Fitting an antibody to an S1 RNA-binding domain

A tyrosine sits on a loop of our target, just after a lysine and a glutamate, offering an aromatic ring and a hydroxyl beside two opposite charges. The target is an S1 RNA-binding domain-containing protein from Spiroplasma, possibly just one domain of it, and the binder is an antibody Fv. All the structures and binding outcomes we discuss come from computation, and none from experiment.

The target sequence is: MIKNNDNSVDGNTTDNSMTDVIEENNTKPVSFSVNQEIEVTPTGFKEYGVFCDCGNGYTGLVHISRITTKFVKNVSEYFTIGKPFTAKVIEVHEKTKKLSLSTKEFDLESNNSQN

The starting antibody is: VH: EVQLVQSGAEVKKPGASVKVSCKASGYTFTDDSIYWVRQAPGQGLEWIGEIEVELELKNFNEKFKSRATLTVDTSTSTAYLELSSLRSEDTAVYYCARVWGFHYWGQGTLVTVSS VL: DIQMTQSPSSLSASVGDRVTITCKASQNIYDRLAWFQQKPGKAPKGLIRSASDLVSGVPSRFSGSGSGTDFTLTISSLQPEDFATYYCQQYLTESGTFGQGTKVEIK

Numbering runs sequentially along each chain. Antibody residues carry VH or VL, and residues without a prefix belong to the target.

Our tyrosine is Y48, and at the start VH E52 and VH W100 lie against it. VH L55 and VH L57 cover the neighboring strands, while VL reaches the loop from S65 to V72. Each candidate is compared with the baseline, the best design so far.

We begin with VL Y30->S in CDR-L1, where the tyrosine hydrogen-bonds to the backbone of T69. The candidate underperforms in silico by a wide margin and has no reliable docked structure. Serine keeps a hydroxyl but probably lacks the reach and surface of the ring.

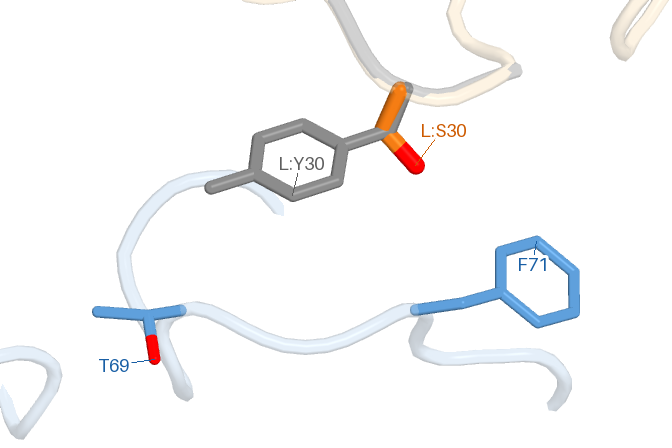
VL Y30->S laid onto the earlier pose near T69 and F71, with the old side chain gray, the new one orange and target residues blue. Only one of the repeated predictions is pictured each time, with dashes for its possible hydrogen bonds; the description keeps to bonds found in a majority of the models.

Next is VL L92->Y in CDR-L3, where the leucine only grazes S65. This outperforms the baseline in silico. The tyrosine rests against S65, suggesting that the larger ring fills space at this polar loop. It goes into the baseline.

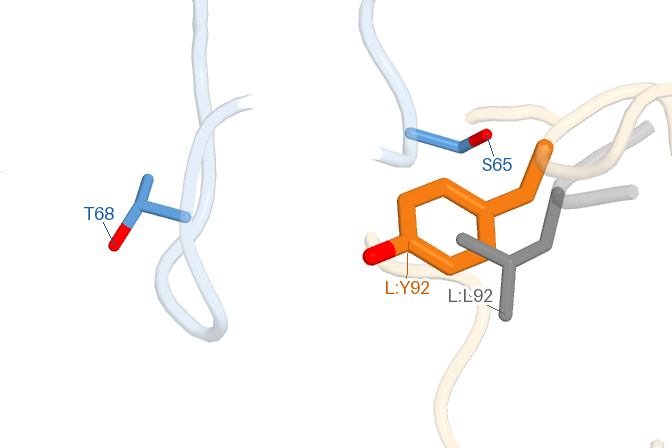
VL L92->Y beside S65 and T68.

Now we combine VH E52->I, VH W100->L and VL R49->Q. The glutamate hydrogen-bonds to Y48 and touches F51 and L61, the tryptophan covers E47, Y48 and I64, and the framework arginine forms a salt bridge with E47. In silico, the trio underperforms severely, and its placement is uncertain. All three swaps disturb the surroundings of E47 and Y48, so we cannot single one out.

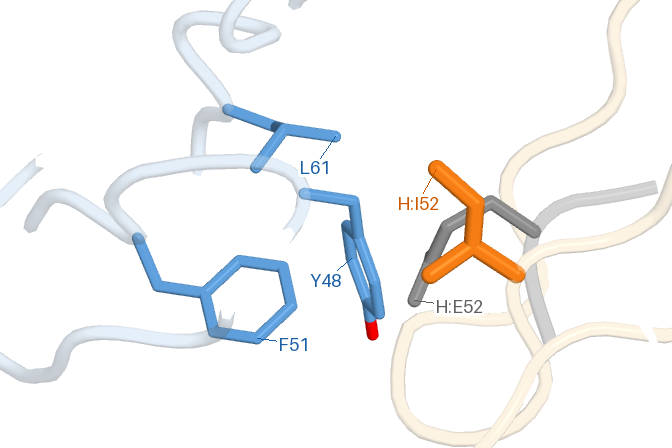
VH E52->I with Y48, F51 and L61.

VL T93->H changes a CDR-L3 threonine that brushes H63 and S65. It underperforms heavily in silico, with no dependable pose. Such faint contacts do not explain the loss, though a ring may crowd the site or reshape the antibody loop.

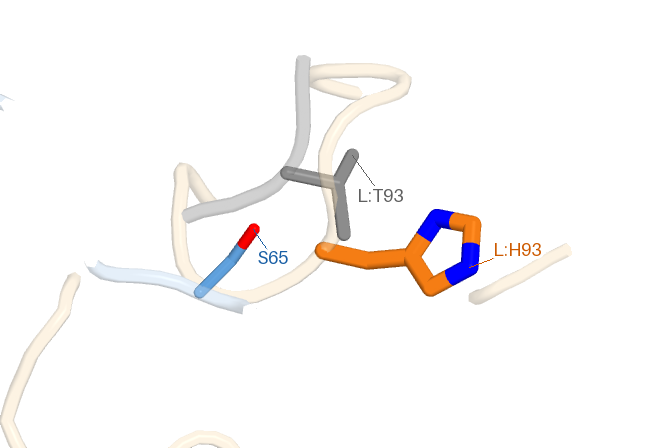
VL T93->H near S65.

Take VL Y30->H with VL Y92->T. The first tyrosine bonds to the T69 backbone and now also leans on K70 and F71, and the second meets S65. The pair greatly underperforms in silico and cannot be placed with confidence. Both side chains shrink, plausibly leaving this loop too thinly covered.

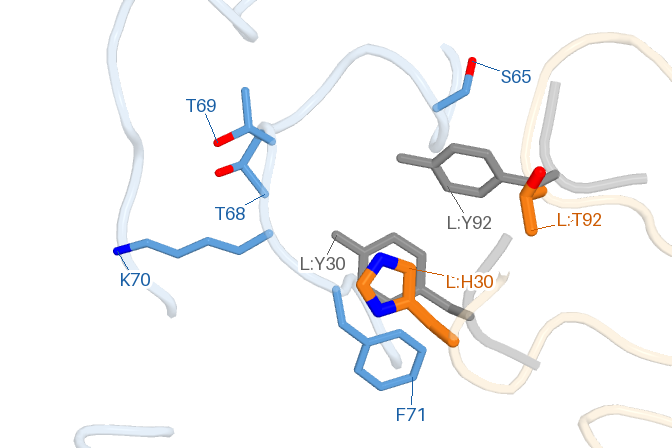
VL Y30->H and VL Y92->T along S65, T68, T69, K70 and F71.

What about VH W100->L alone, replacing the CDR-H3 ring that spans E47, Y48 and I64? It underperforms sharply in silico, and no convincing complex emerges. Leucine is hydrophobic too, so the broad, flat shape of tryptophan seems to be what counts.

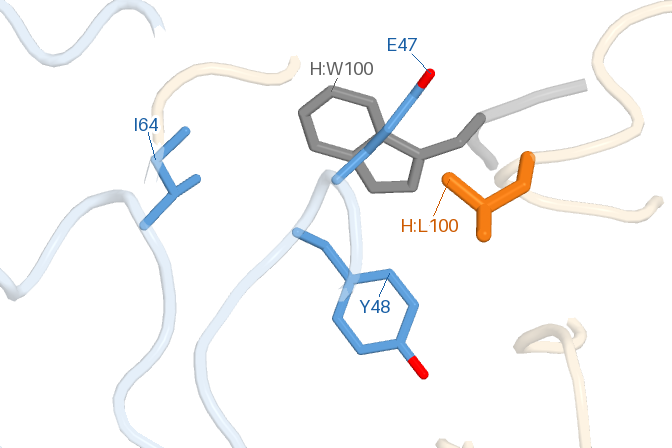
VH W100->L with E47, Y48 and I64.

Another candidate joins VL Y30->R, at the contact with T69, K70 and F71, to VL R49->D, at the salt bridge with E47. We see it underperform badly in silico, with the docking unresolved. Arginine near K70 and aspartate near E47 could each bring like charges together.

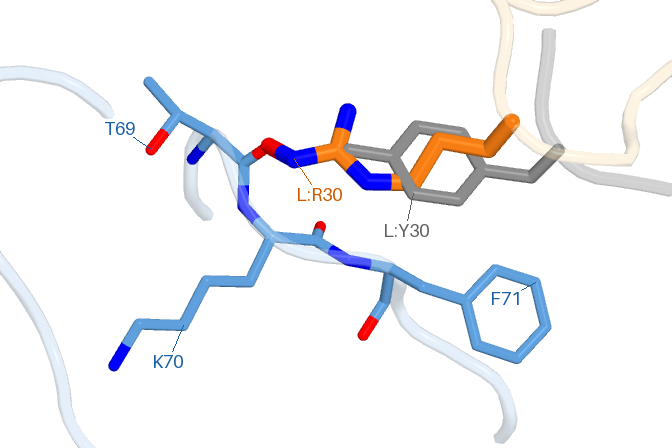
VL Y30->R near T69, K70 and F71.

VH D31->L and VH L55->M come together. The CDR-H1 aspartate pairs with K46, and the CDR-H2 leucine nestles among F51, T59, G60, L61 and K98. The result underperforms by a long way in silico and gives no trustworthy pose. Losing the charge pair, fitting a more flexible chain onto the strands, or both could be responsible.

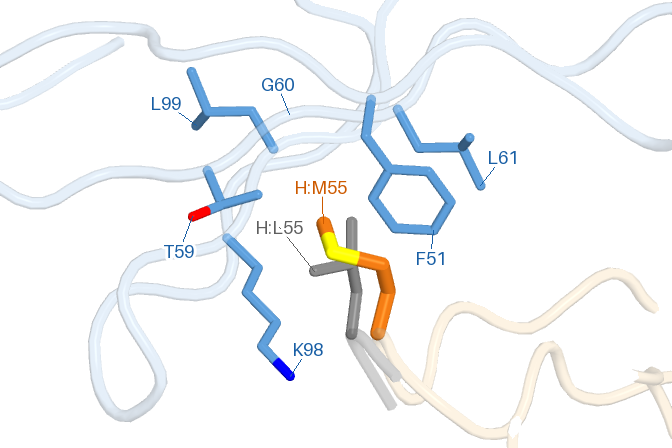
VH L55->M among F51, T59, G60, L61, K98 and L99.

Consider VH S33->L, VL E94->I and VL G96->I. The serine and glycine have no lasting target contact, while the glutamate touches H63 and forms a salt bridge with R66. This combination outperforms in silico. VH L33 now lies against Y48, VL I94 meets H63 and R66, and VL I96 still makes no steady contact. Added nonpolar surface may outweigh the lost salt bridge, though the credit cannot be divided. VL Y30 also gives up its bond to T69 and its contact with K70, so those appear dispensable here. All three swaps carry forward.

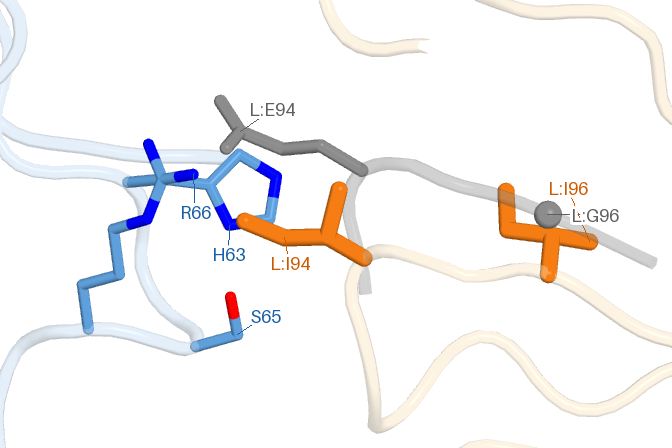
VL E94->I and VL G96->I with H63, S65 and R66.

From there we try VH D31->Y and VL Y92->W. The aspartate pairs with K46, and the tyrosine by now only skims S65 and T69. In silico, this underperforms by a large amount. VH Y31 contacts K46 and F51, and both it and VH D32 gain backbone hydrogen bonds to Y48, while VL W92 just reaches F71. These gains may not repay the lost salt bridge, or the tryptophan may fit poorly.

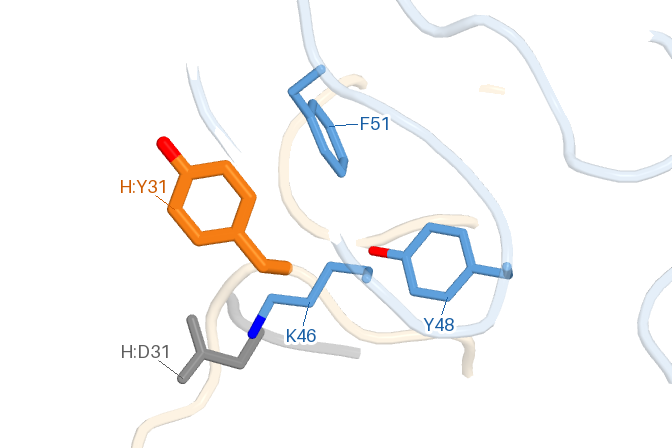
VH D31->Y near K46, Y48 and F51, with the old binder laid onto the new pose.

We return to VH W100->L on the present baseline, where the tryptophan still spans E47, Y48 and I64. It underperforms in silico, though less drastically than before. This time we can see leucine keeping E47 and Y48 but losing I64, which supports the idea that the larger ring bridges the two loops.

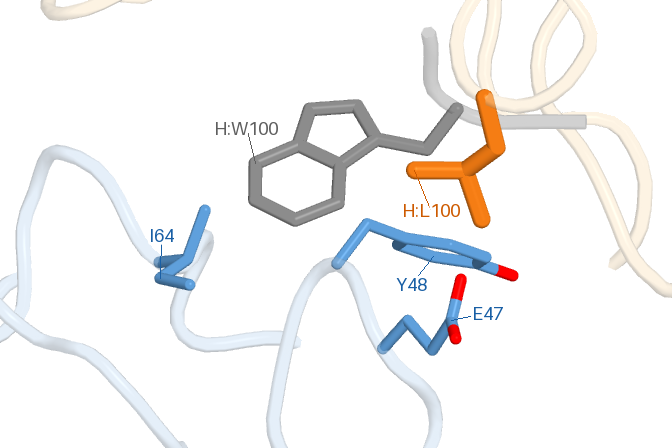
VH W100->L beside E47, Y48 and I64.

Next come VH T30->S, VH L33->R and VL R49->W, replacing a light touch on K46, a nonpolar contact with Y48 and the salt bridge to E47. The set underperforms steeply in silico, with no credible pose. The first swap is chemically mild, so the charge beside Y48 and the lost partner for E47 are likelier causes.

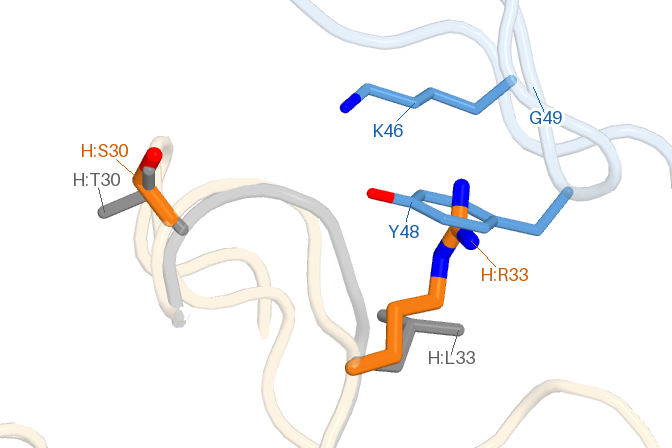
VH L33->R and VH T30->S laid onto the earlier pose near K46, Y48 and G49.

VH E52->D shortens, by one carbon, the CDR-H2 residue that hydrogen-bonds to Y48 and lies against it and F51. The candidate underperforms dramatically in silico and finds no settled position. Since the charge is unchanged, length probably matters, letting glutamate reach its partner while lying along the rings.

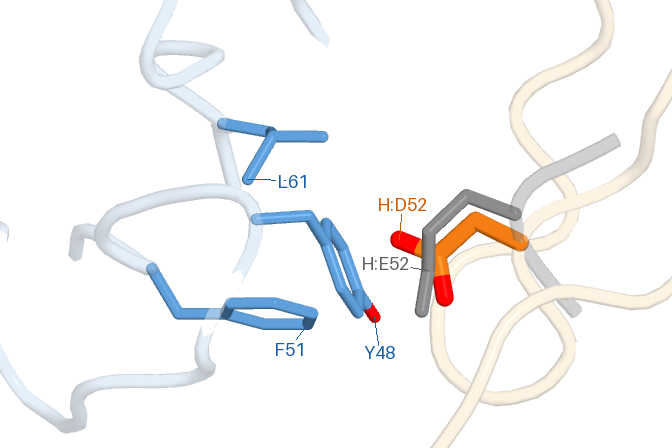
VH E52->D with Y48, F51 and L61.

Now take VH K58->T and VH V99->G. The CDR-H2 lysine brushes E91, and the CDR-H3 valine has no regular target contact. Together they outperform the baseline in silico. Neither new residue holds on to the target, so contacts do not explain the gain. Glycine might help the adjacent VH W100 settle, but that is conjecture. We keep both swaps.

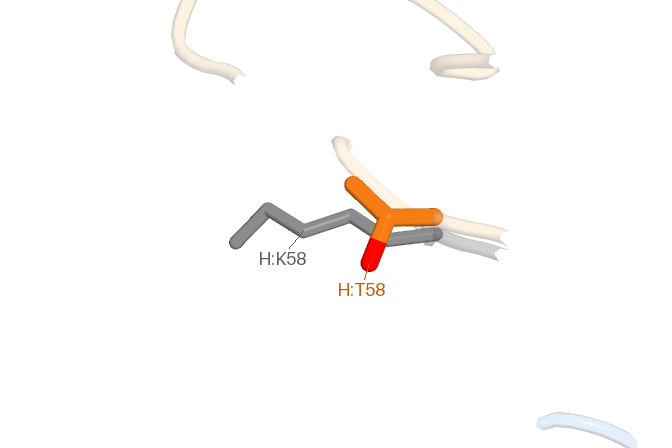
VH K58->T, with no target residue close enough to be drawn.

VH D32->E and VH L55->K alter an aspartate at the edge of Y48 and the leucine covering F51, T59, G60, L61 and K98. This pair strongly underperforms in silico. VH E32 comes close to the like-charged E47. VH K55 keeps F51 and T59 and makes a backbone hydrogen bond to K98, but leaves G60 and L61, and VH L57 loses H93. Repulsion and poorer coverage of the strands may outweigh gains elsewhere, including a salt bridge from VH K65 to E91.

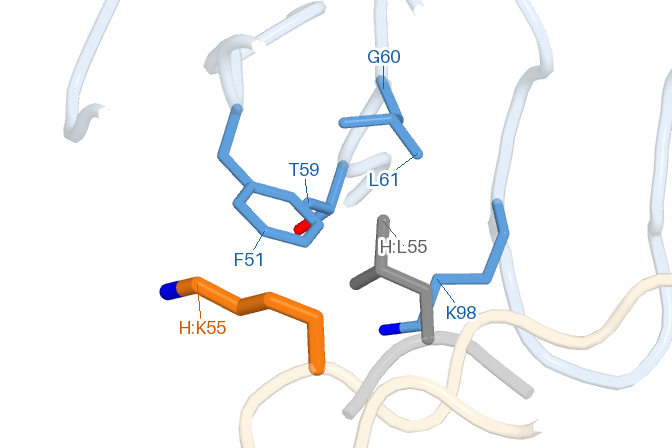
VH L55->K with F51, T59, G60, L61 and K98.

We move to VH L33->T, VH L55->M and VH L57->Y. These leucines contact, respectively, Y48, the patch around F51, and L61, H93, K98 and L99. In silico, the candidate underperforms by a wide gap. VH T33 hydrogen-bonds to Y48, but VH E52 loses its own bond there and pairs with K46. VH M55 retains only F51 and T59, while VH Y57 leaves H93, reaches F51 and hydrogen-bonds to L99 and S100. The new polar contacts apparently cannot make up for the disturbed fit.

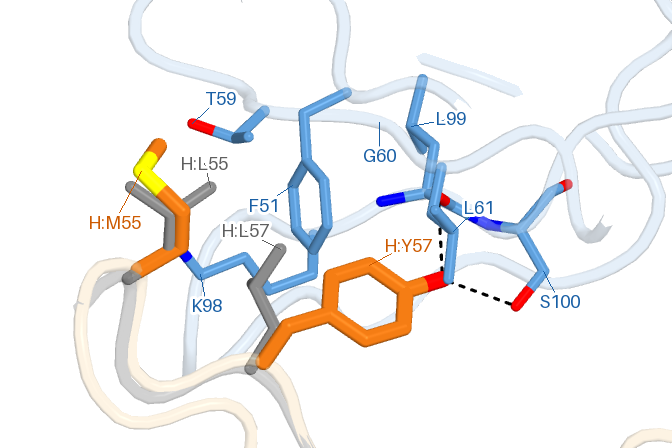
VH L57->Y and VH L55->M near F51, T59, G60, L61, K98, L99 and S100, with the old binder laid onto the new pose.

Another combination is VH D31->N, VH L33->F and VH L55->I. Beforehand, these positions supply a backbone hydrogen bond to K46, a contact with Y48 and the cover over the strands. It underperforms substantially in silico. VH N31 hydrogen-bonds to K46 and VH F33 still meets Y48, but VH I55 loses G60 and L61, and VL R32 loses its bond to the K73 backbone. Isoleucine's earlier branch may suit the strands poorly, although the other swaps could contribute.

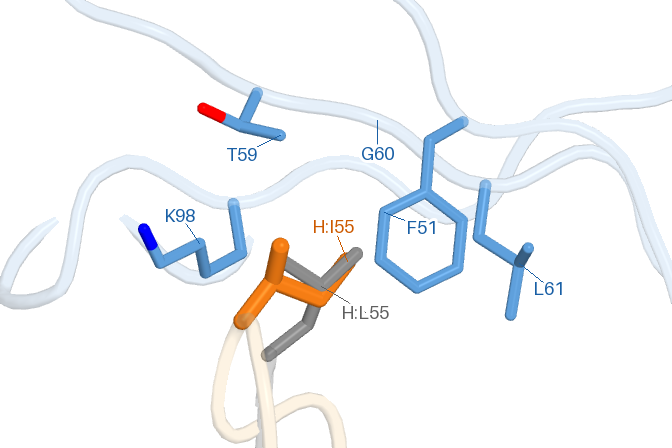
VH L55->I among F51, T59, G60, L61 and K98.

Then we have VH L33->K, at the contact with Y48, and VL Y92->D, at the faint contact with S65 and T69. The candidate underperforms in silico. VH K33 stays against Y48, and VL D92 gains a backbone hydrogen bond to R66 and a salt bridge with K104. But the pose shifts, bringing VL R32 to S65 while VH D31 loses its bond to K46 and VH L55 slips off G60 and L61. The VL gains seem to come at the expense of VH.

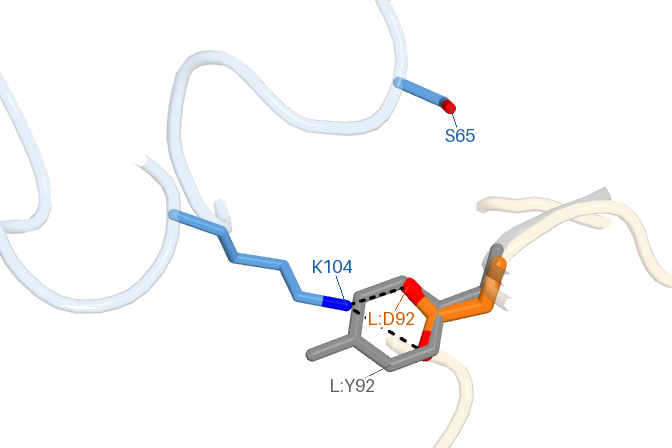
VL Y92->D with S65 and K104, with the old binder laid onto the new pose.

The best design therefore carries VH S33->L, VH K58->T, VH V99->G, VL L92->Y, VL E94->I and VL G96->I. It far outperforms the start in silico, with moderate confidence in the predicted interface.

Its sequence is: VH: EVQLVQSGAEVKKPGASVKVSCKASGYTFTDDLIYWVRQAPGQGLEWIGEIEVELELTNFNEKFKSRATLTVDTSTSTAYLELSSLRSEDTAVYYCARGWGFHYWGQGTLVTVSS VL: DIQMTQSPSSLSASVGDRVTITCKASQNIYDRLAWFQQKPGKAPKGLIRSASDLVSGVPSRFSGSGSGTDFTLTISSLQPEDFATYYCQQYYTISITFGQGTKVEIK

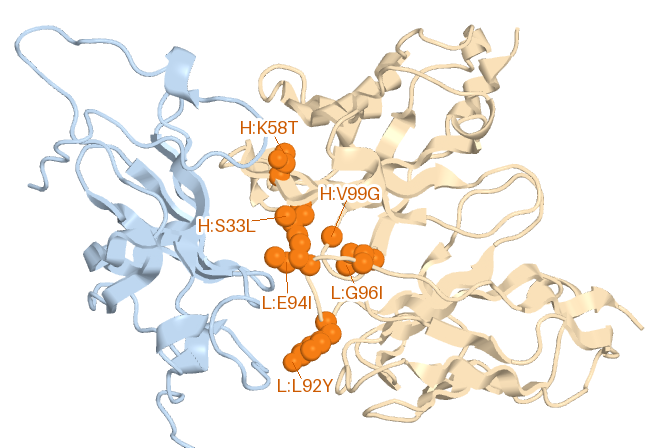
The final complex, with the target pale blue, the binder pale orange and the side chains that differ from the start as orange spheres.

So what does this target want? Around Y48, the predictions favor a full-length glutamate at VH 52 and a tryptophan at VH 100 that reaches I64. On the VL side they favor tyrosine at 30, against F71, and at 92, and threonine over histidine at 93. Each of these preferences has a single swap behind it.

With less certainty, because they change only in combinations, the predictions favor leucines at VH 33 against Y48 and at VH 55 and 57 across the strands, isoleucine at VL 94 against H63 and R66, aspartate at VH 31 near K46, and arginine at VL 49 opposite E47. VH E54 pairs with K46 and VL R32 bonds to the backbone of V72 and K73, though neither is tested.

The predictions argue against shrinking the contacting rings, bringing acids close to E47, and pulling VH L55 away from G60 and L61. For predicted binding, an extra hydrogen bond or salt bridge seems a poor trade when it disturbs the fit around Y48 and the strands.